# Side-chain replacements in a minibinder against UPF0297 protein HMPREF9372_0367

The starting design is an 80-residue minibinder that lays its first two helices against a helical surface of the UPF0297 protein HMPREF9372_0367. Every structure and binding effect described here is computed rather than measured.

Target sequence: MESESGVSSMNSSDETMKFNFPEESMEEEVKAVMLHVYKALEEKGYNPINQIVGYLLSGDPAYIPRHEDARSLIRKLERDEILEELVKFYIRENRGKAE

Starting design: SKRALLEILEEALEVFKEFKRKLAGDPAKIEFAYTNLVKGAIAVFSKLEGGAEGDPDIVQEILRSLRNLIAYMRREIANQ

A model of the two together, with the target as the first chain:
């Protein structure tokens, strides 16, 4: 009556397999959400930049309409995650322009 | 300069990540730091898009404000 189990292969499976189902990076996720939100804002007649900046400064979801689920989508991201990706994108597009 | 503005903004973002983690029980302080970080980023972007060779007094004010924000966050982290 041997026991059960206890085989070490289970630990290996957990760590070495890395089932990282093709999740979008945070950068790709933020890009997709912000482009969708931008479009939803345009469709509702807003200035999208004004509304996005207002949301980032205040955290008030009323800046973003419910149209096309834009409010729900943007709320899945933390505002500092959005800010970080926007800053990283800006720096990447402007490296080599140091003055 | 443009490089200095971008570097200090990056530093502020990195410090904010630790600040948010360490001060998780104090949402008012997190919101205060976050709001000023957003204002700092807007100021940096506006200055850089309007010409990096603009008024040097404005550049120094942005740098000073971001340095003060970083110092505030680091002090609060240290007090945890």
């Amino acid at each position: 009556m041997e026991s059960e189990s206890g085989v070490s292969s289970m630990n290996s499976s957990d760590e070495t397999m890395k089932f990282n189902f093709p999740e979008e990076s945070m950068e790709e996720e933020v890009k997709a959400v912000m482009l969708h939100v931008y479009k939803a804002l345009e469709e509702k007649g807003y200035n999208p930049i004004n509304q996005i900046v207002g949301y980032l400064l205040s955290g008030d979801p009323a800046y973003i309409p419910r149209h096309e689920d834009a409010r729900s989508l943007i709320r899945k991201l933390e505002r500092d995650e959005i800010l970080e990706e926007l800053v990283k994108f800006y720096i990447r597009e402007n490296r080599g322009k140091a003055e | 300069s443009k490089r200095a503005l971008l570097e200090i903004l990056e530093e502020a973002l990195e410090v904010f990540k630790e600040f948010k983690r360490k001060l998780a029980g104090d949402p008012a302080k997190i919101e205060f730091a976050y709001t000023n970080l957003v204002k700092g980023a807007i100021a940096v972007f506006s200055k850089l898009e309007g010409g990096a060779e603009g008024d040097p007094d404005i550049v120094q004010e942005i740098l000073r404000s971001l340095r003060n924000l970083i110092a505030y966050m680091r002090r609060e982290i240290a007090n945890q």

In the middle of the interface, binder L9, L13, L37, V38, I42 and F45 cover a hydrophobic patch formed by target L57, L83 and V87. At one end, binder F16, K20, E31 and Y34 meet the charged target stretch E78, R79 and D80. At the other, binder L6, F45, L48 and E49 gather around target Y90. Each variant carries one replacement in the parent sequence, meaning the best design up to that point.

## The contacts around target V87 and Y90

With the parent sequence as the baseline, L9A sharply lowers predicted affinity for the target. Binder L9, on helix 1, rests against target V87, and with alanine there the complex has no reliably modelled arrangement. A methyl group probably falls short of the valine, leaving a gap where leucine buries nonpolar surface.

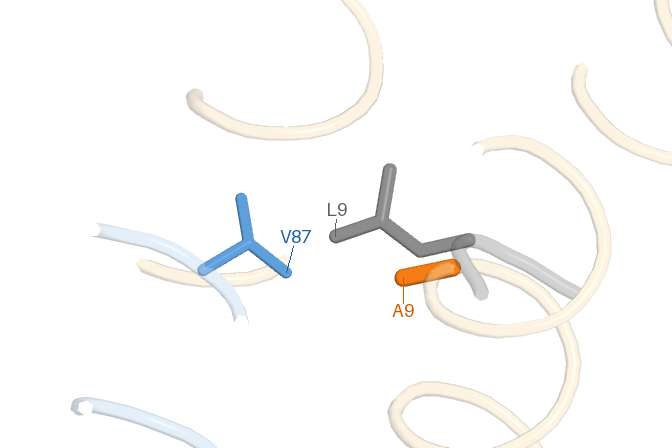
Binder L9A beside target V87, with the old side chain in gray, the new one in orange and target residues in blue. These views use one predicted model apiece and draw its polar contacts as dashes; some don't hold up in repeat predictions, and the text doesn't count them.

Judged against the parent sequence, the L48W variant's predicted hold on the target is looser. Binder L48, on helix 2, touches target Y90. Tryptophan keeps that contact, reaches target N94 and A98, and forms a hydrogen bond to N94, while binder I42 picks up target V53. These added contacts do not explain the decline, though fitting in the bulky indole may cost more than they return.

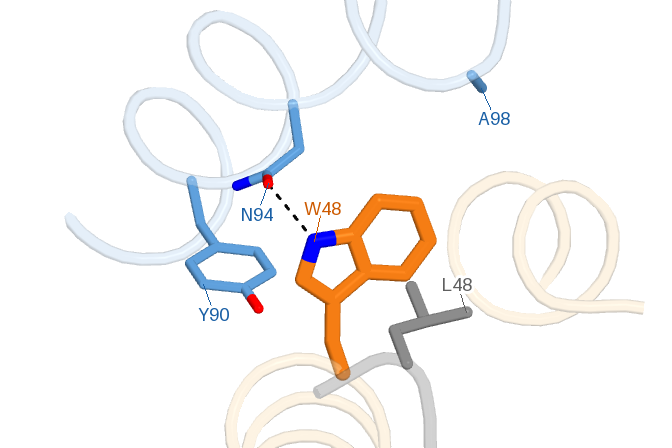
Binder L48W with target Y90, N94 and A98.

## The charged end and neighboring target L57

The K20R variant is predicted to bind the target far worse than the parent sequence. On helix 1, binder K20 forms salt bridges with target E78 and D80 and lies against D80. With arginine, the binder cannot be placed with any certainty. Since the positive charge is preserved, the site appears to depend on lysine's particular reach or its compact charged tip.

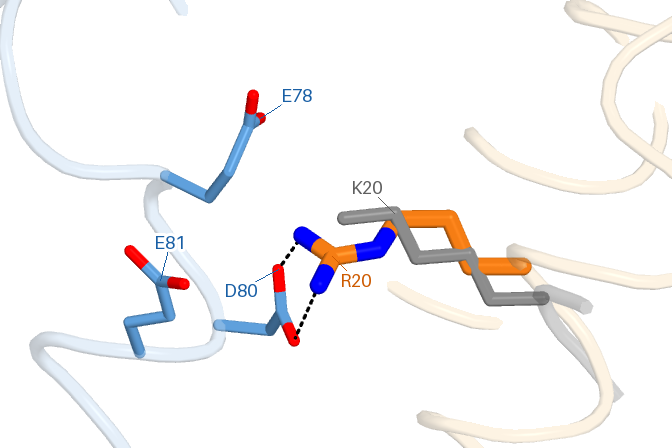
Binder K20R with target E78, D80 and E81.

Relative to the parent sequence, T35W greatly lowers computed affinity. Binder T35, on helix 2, only grazes target L57, and the tryptophan variant yields no dependable model of the complex. A large, rigid ring system may be hard to fit at this margin without disturbing how the helix sits.

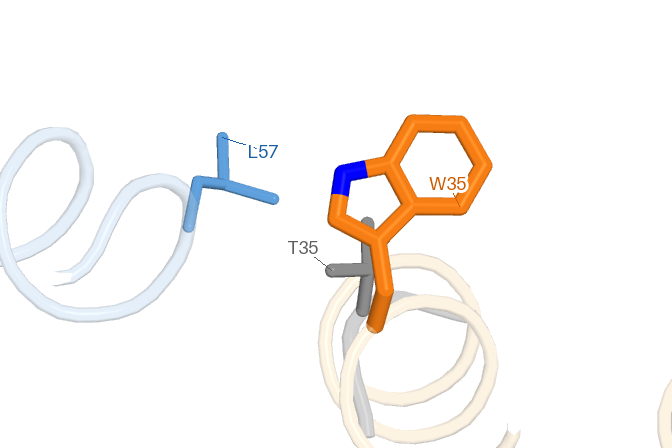
Binder T35W next to target L57.

Set against the parent sequence, the K20Y variant's modelled hold on the target is much looser. Tyrosine cannot reproduce the lysine's salt bridges to target E78 and D80, and no clear binding arrangement emerges. A neutral aromatic ring is probably a poor partner for these carboxylates.

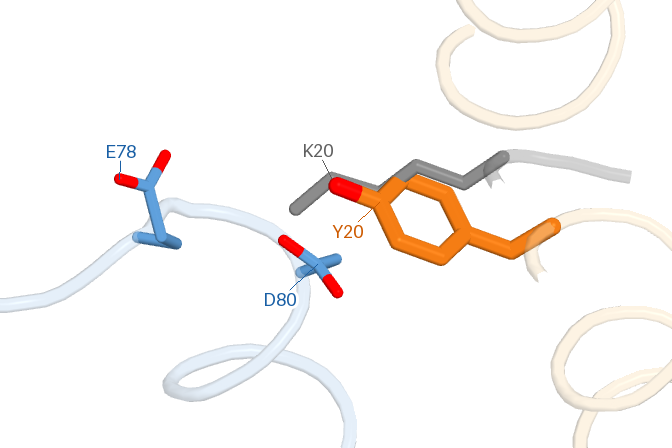
Binder K20Y with target E78 and D80.

The K20N variant is expected to bind far worse than the parent sequence. Asparagine is polar but short and uncharged, and the binder's placement again becomes uncertain. Taken together, the arginine, tyrosine and asparagine results suggest that target E78 and D80 call for both the charge and the shape of lysine.

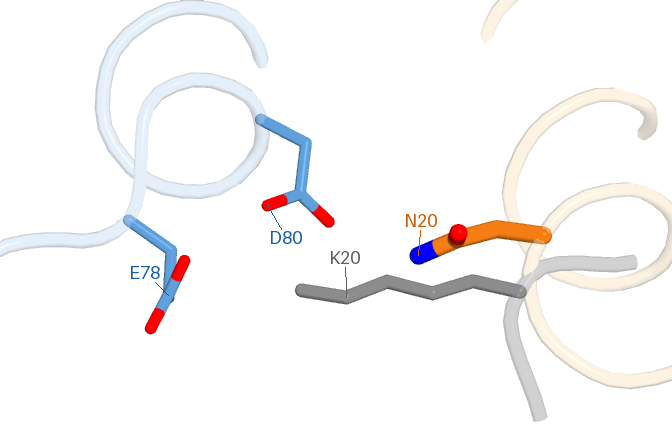
Binder K20N with target E78 and D80.

With the parent sequence as the baseline, E31K lowers predicted affinity. Binder E31, on helix 2, forms a salt bridge with target R79, whereas the lysine variant has no trustworthy bound structure. The reversal likely turns attraction into repulsion. This end of the target carries both signs of charge, so each binder residue has to suit its own neighbor.

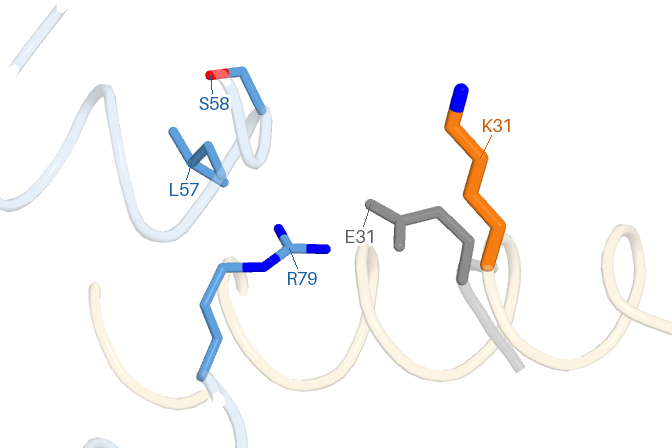
Binder E31K with target L57, S58 and R79.

## Along the face of helix 2

Judged against the parent sequence, the L48I variant's predicted hold on the target is much firmer. Isoleucine contacts target Y90 just as leucine does, and binder I42 loses its contact with target L57, so the contacts do not account for the gain. Isoleucine branches closer to the backbone and may fit beside the tyrosine better than either leucine or tryptophan. L48I is carried forward into the parent sequence.

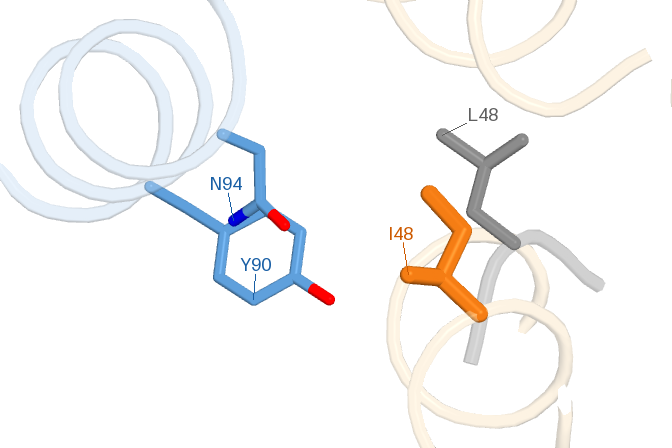
Binder L48I with target Y90 and N94.

The Y34W variant is predicted to bind far worse than this new parent. Binder Y34 makes a hydrogen bond to the backbone of target L56 and nestles among target L56, R79, D80 and L83. With tryptophan, the complex does not settle into a credible arrangement. The indole is wider and lacks the hydroxyl, so it probably cannot match tyrosine's combination of fit and hydrogen-bond geometry.

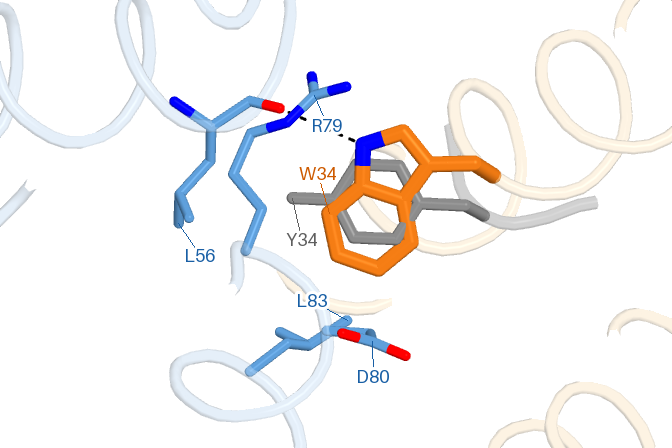
Binder Y34W among target L56, R79, D80 and L83.

V38F keeps computed affinity at about the level of the parent sequence. Binder V38 touches target L57 and L83, and phenylalanine keeps both while extending to target V53 and L56. There seems to be room for the ring, but its wider reach brings no net benefit. The parent retains valine.

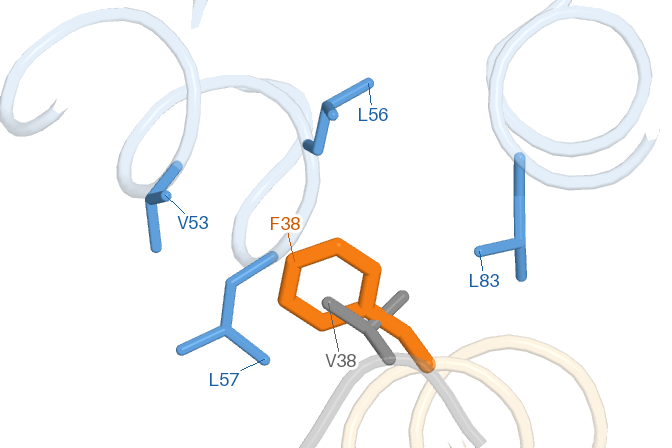
Binder V38F with target V53, L56, L57 and L83.

Compared with the parent sequence, the Y34M variant has a much looser modelled hold on the target. Methionine stays against target R79 and D80 but gives up the backbone hydrogen bond and the contacts with target L56 and L83. Nearby, binder L13 and A41 now meet target L83, and binder V38 meets target L56. However, binder E10 loses a salt bridge to target R95, and binder K17 and K20 no longer lie against target E84 and D80, respectively. As with tryptophan, the likely problem is the loss of a ring that both fills the site and positions a hydroxyl.

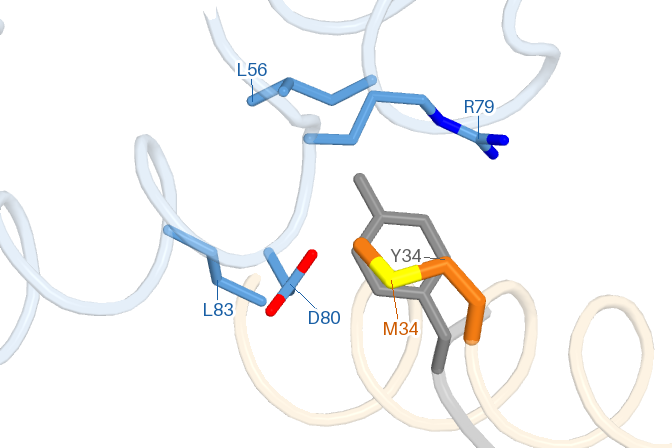
Binder Y34M among target L56, R79, D80 and L83.

The L37F variant is predicted to bind the target better than the parent sequence. Binder L37 contacts target L83, whereas phenylalanine spans L83 and V87, one turn apart on the target helix. Binder L9 also gains a contact with target I91. The larger ring plausibly fills the hydrophobic center more completely. L37F joins L48I in the parent sequence.

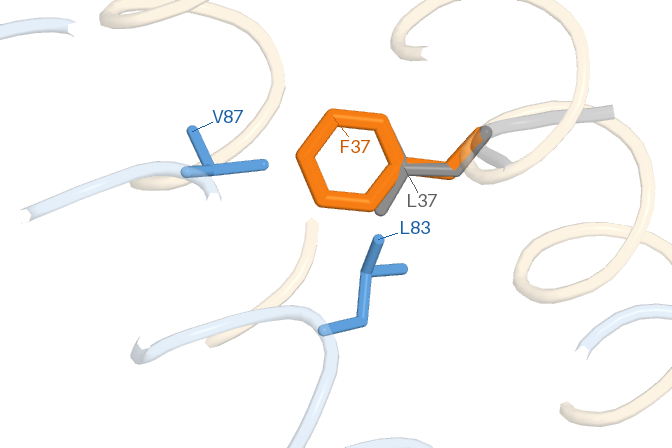
Binder L37F with target L83 and V87.

## Helix 1 opposite target D80 and E84

With the updated parent as the baseline, L13F sharply lowers predicted affinity. Binder L13 fits among target E84, V87 and K88, but phenylalanine retains only E84. Other helix 1 contacts also disappear: binder L9 with target I91, binder F16 with target D80, and the close fit of binder K17 against target E84. Losses on both sides of the replacement suggest that the ring is too bulky and shifts the helix.

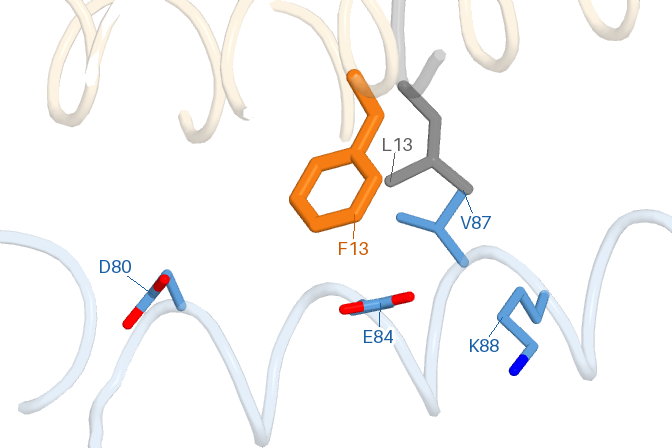
Binder L13F with target D80, E84, V87 and K88.

Judged against the parent sequence, the F16Y variant's computed hold is neither firmer nor looser. Binder F16 lies against target D80, and tyrosine keeps that contact while adding a hydrogen bond to it. The new bond may only repay the cost of taking water away from the hydroxyl and the aspartate. Phenylalanine stays in the parent.

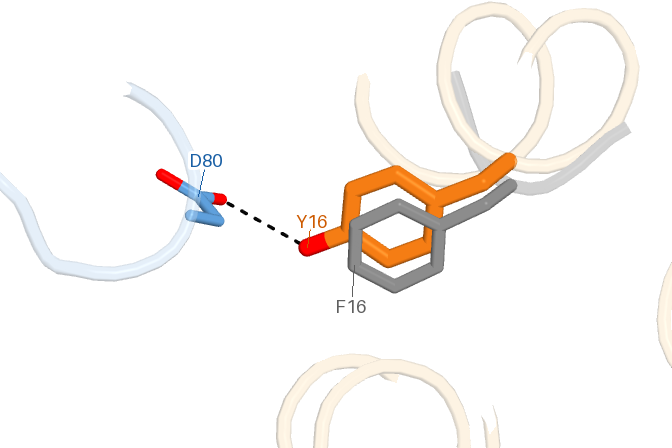
Binder F16Y next to target D80.

## Helix 2 opposite target Y90 and L57

The E49R variant is expected to bind far worse than the parent sequence. Binder E49 lies along target Y90 and forms a hydrogen bond with it, while arginine hardly meets that residue. Farther along the helix, binder Y34 loses its packing against target L56, and binder K39 loses target L57. Glutamate can accept a hydrogen bond from the tyrosine hydroxyl and arginine's side chain cannot, which may leave helix 2 less well anchored.

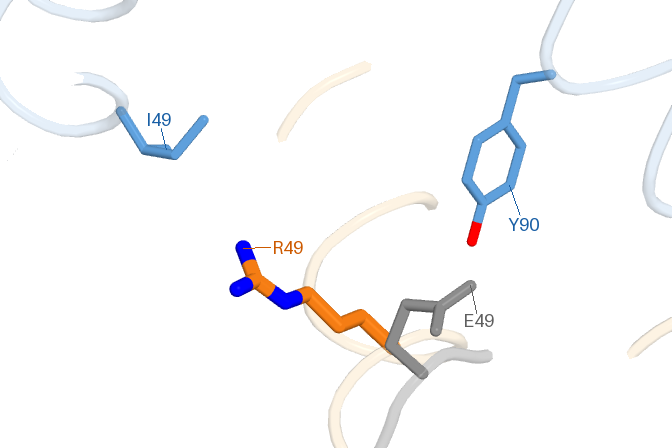
Binder E49R with target I49 and Y90.

Relative to the parent sequence, V38A raises predicted affinity. Alanine only brushes target L57 and L83, both of which valine contacts. Binder I42 regains target L57 and binder F16 reaches target E84, while binder K17 loses its salt bridge and close contact with E84 and binder K39 leaves L57. Since phenylalanine is tolerated here in an earlier parent, simple crowding is an incomplete explanation. Alanine's strong helix preference or a small reseating of the binder may contribute. V38A is carried forward alongside L37F and L48I.

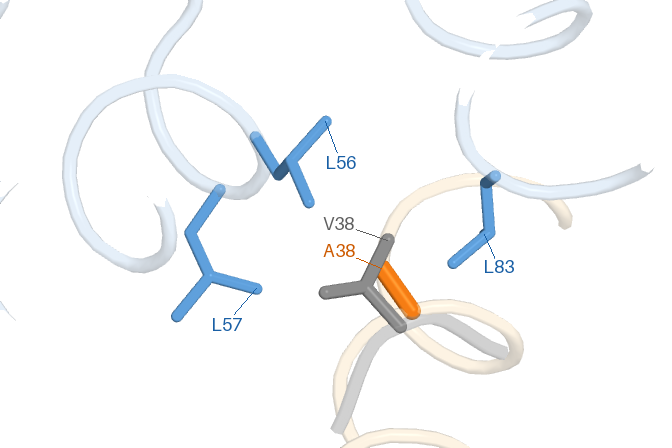
Binder V38A with target L56, L57 and L83.

## The margins near target E84 and L57

Against this parent, the K17E variant's modelled hold on the target is essentially unchanged. Binder K17, on helix 1, now makes only glancing contact with target E84. Glutamate forms a salt bridge with target K88 but also sits near the negative charge of E84, so attraction and repulsion may roughly cancel. The parent keeps lysine.

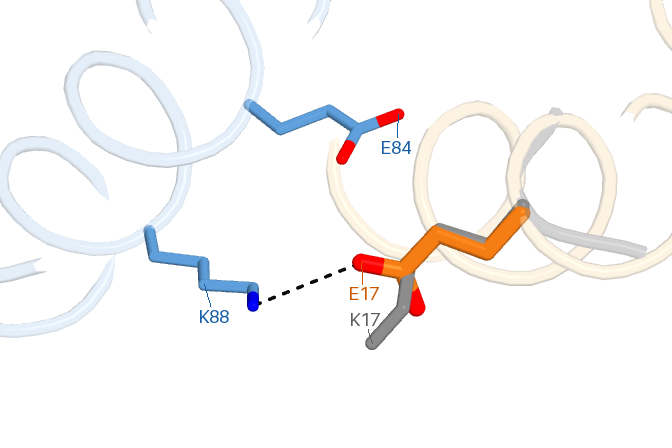
Binder K17E with target E84 and K88.

The T35L variant is predicted to bind about as well as the parent sequence. Binder T35 has no persistent target contact in this parent, and leucine reaches target L57. A flexible side chain may fit where tryptophan, tried in the starting design, apparently does not, but this peripheral contact seems to add little. Threonine is retained.

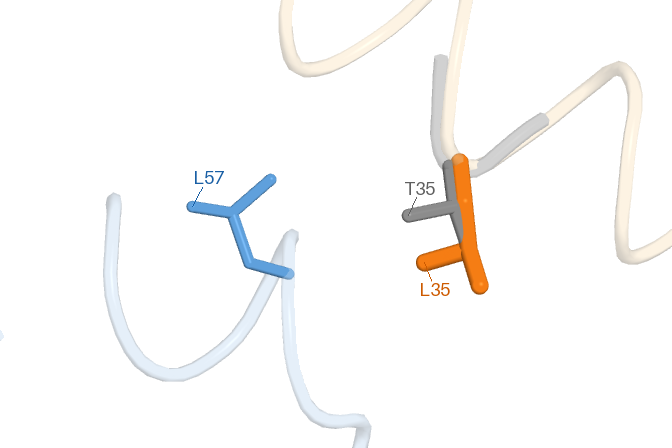
Binder T35L next to target L57.

## The center at target L83 and V87

With the parent sequence as the baseline, F37M lowers computed affinity. Methionine keeps the ring's contact with target L83 but loses target V87. Binder L9 also loses target I91, and target E84 loses its contact with binder F16 and its salt bridge with binder K20. Binder K17 recovers its contact and salt bridge with E84, and binder K39 returns to target L57, evidently without making up the difference. Both leucine and methionine miss V87, which supports the inference that phenylalanine helps by spanning L83 and V87. F37 stays.

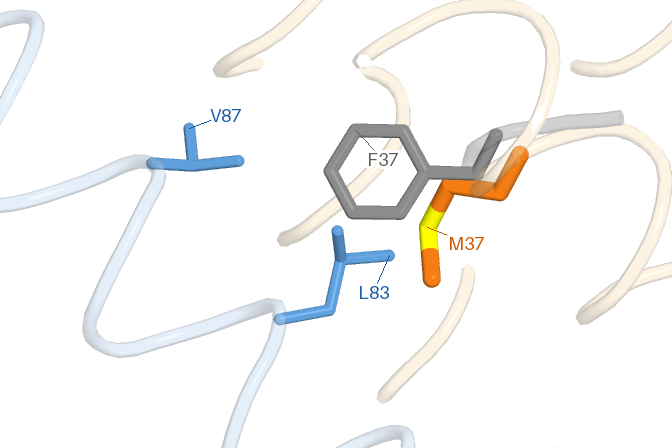
Binder F37M with target L83 and V87.

## The interface as a whole

The best design of the series carries L37F, V38A and L48I, and is predicted to bind far better than the starting design. Its interface is modelled with confidence.

Final design: SKRALLEILEEALEVFKEFKRKLAGDPAKIEFAYTNFAKGAIAVFSKIEGGAEGDPDIVQEILRSLRNLIAYMRREIANQ

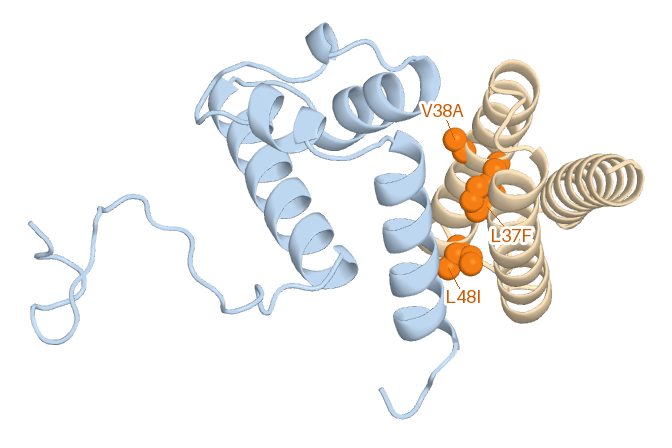
The whole final complex, with the target in pale blue, the binder in pale orange and the side chains that differ from the start as orange spheres.

Against this target, the predictions favor closely fitted hydrophobic side chains along target L83, V87, Y90 and I91. On the binder, that means leucine at 9 and 13, phenylalanine at 37 and isoleucine at 48. Binder L6, I42 and F45 also contribute nonpolar contacts, though no variant tests them. Alanine is preferred at 38 despite making little contact itself.

The favored polar partners are specific: binder K20 at the acidic patch around target D80, binder E31 opposite target R79, binder Y34 bonded to the backbone of target L56, and binder E49 bonded to target Y90. There is more latitude at binder positions 16, 17 and 35, where tyrosine, glutamate and leucine, respectively, leave predicted binding about level.

The predictions argue against shrinking binder L9, replacing K20 or Y34 even with similar residues, reversing the charge at 31 or 49, and placing phenylalanine at 13 or tryptophan at 35 or 48. Added contacts alone do not reliably improve predicted binding, which appears to depend more on matching each side chain's shape and charge to its own patch of the target.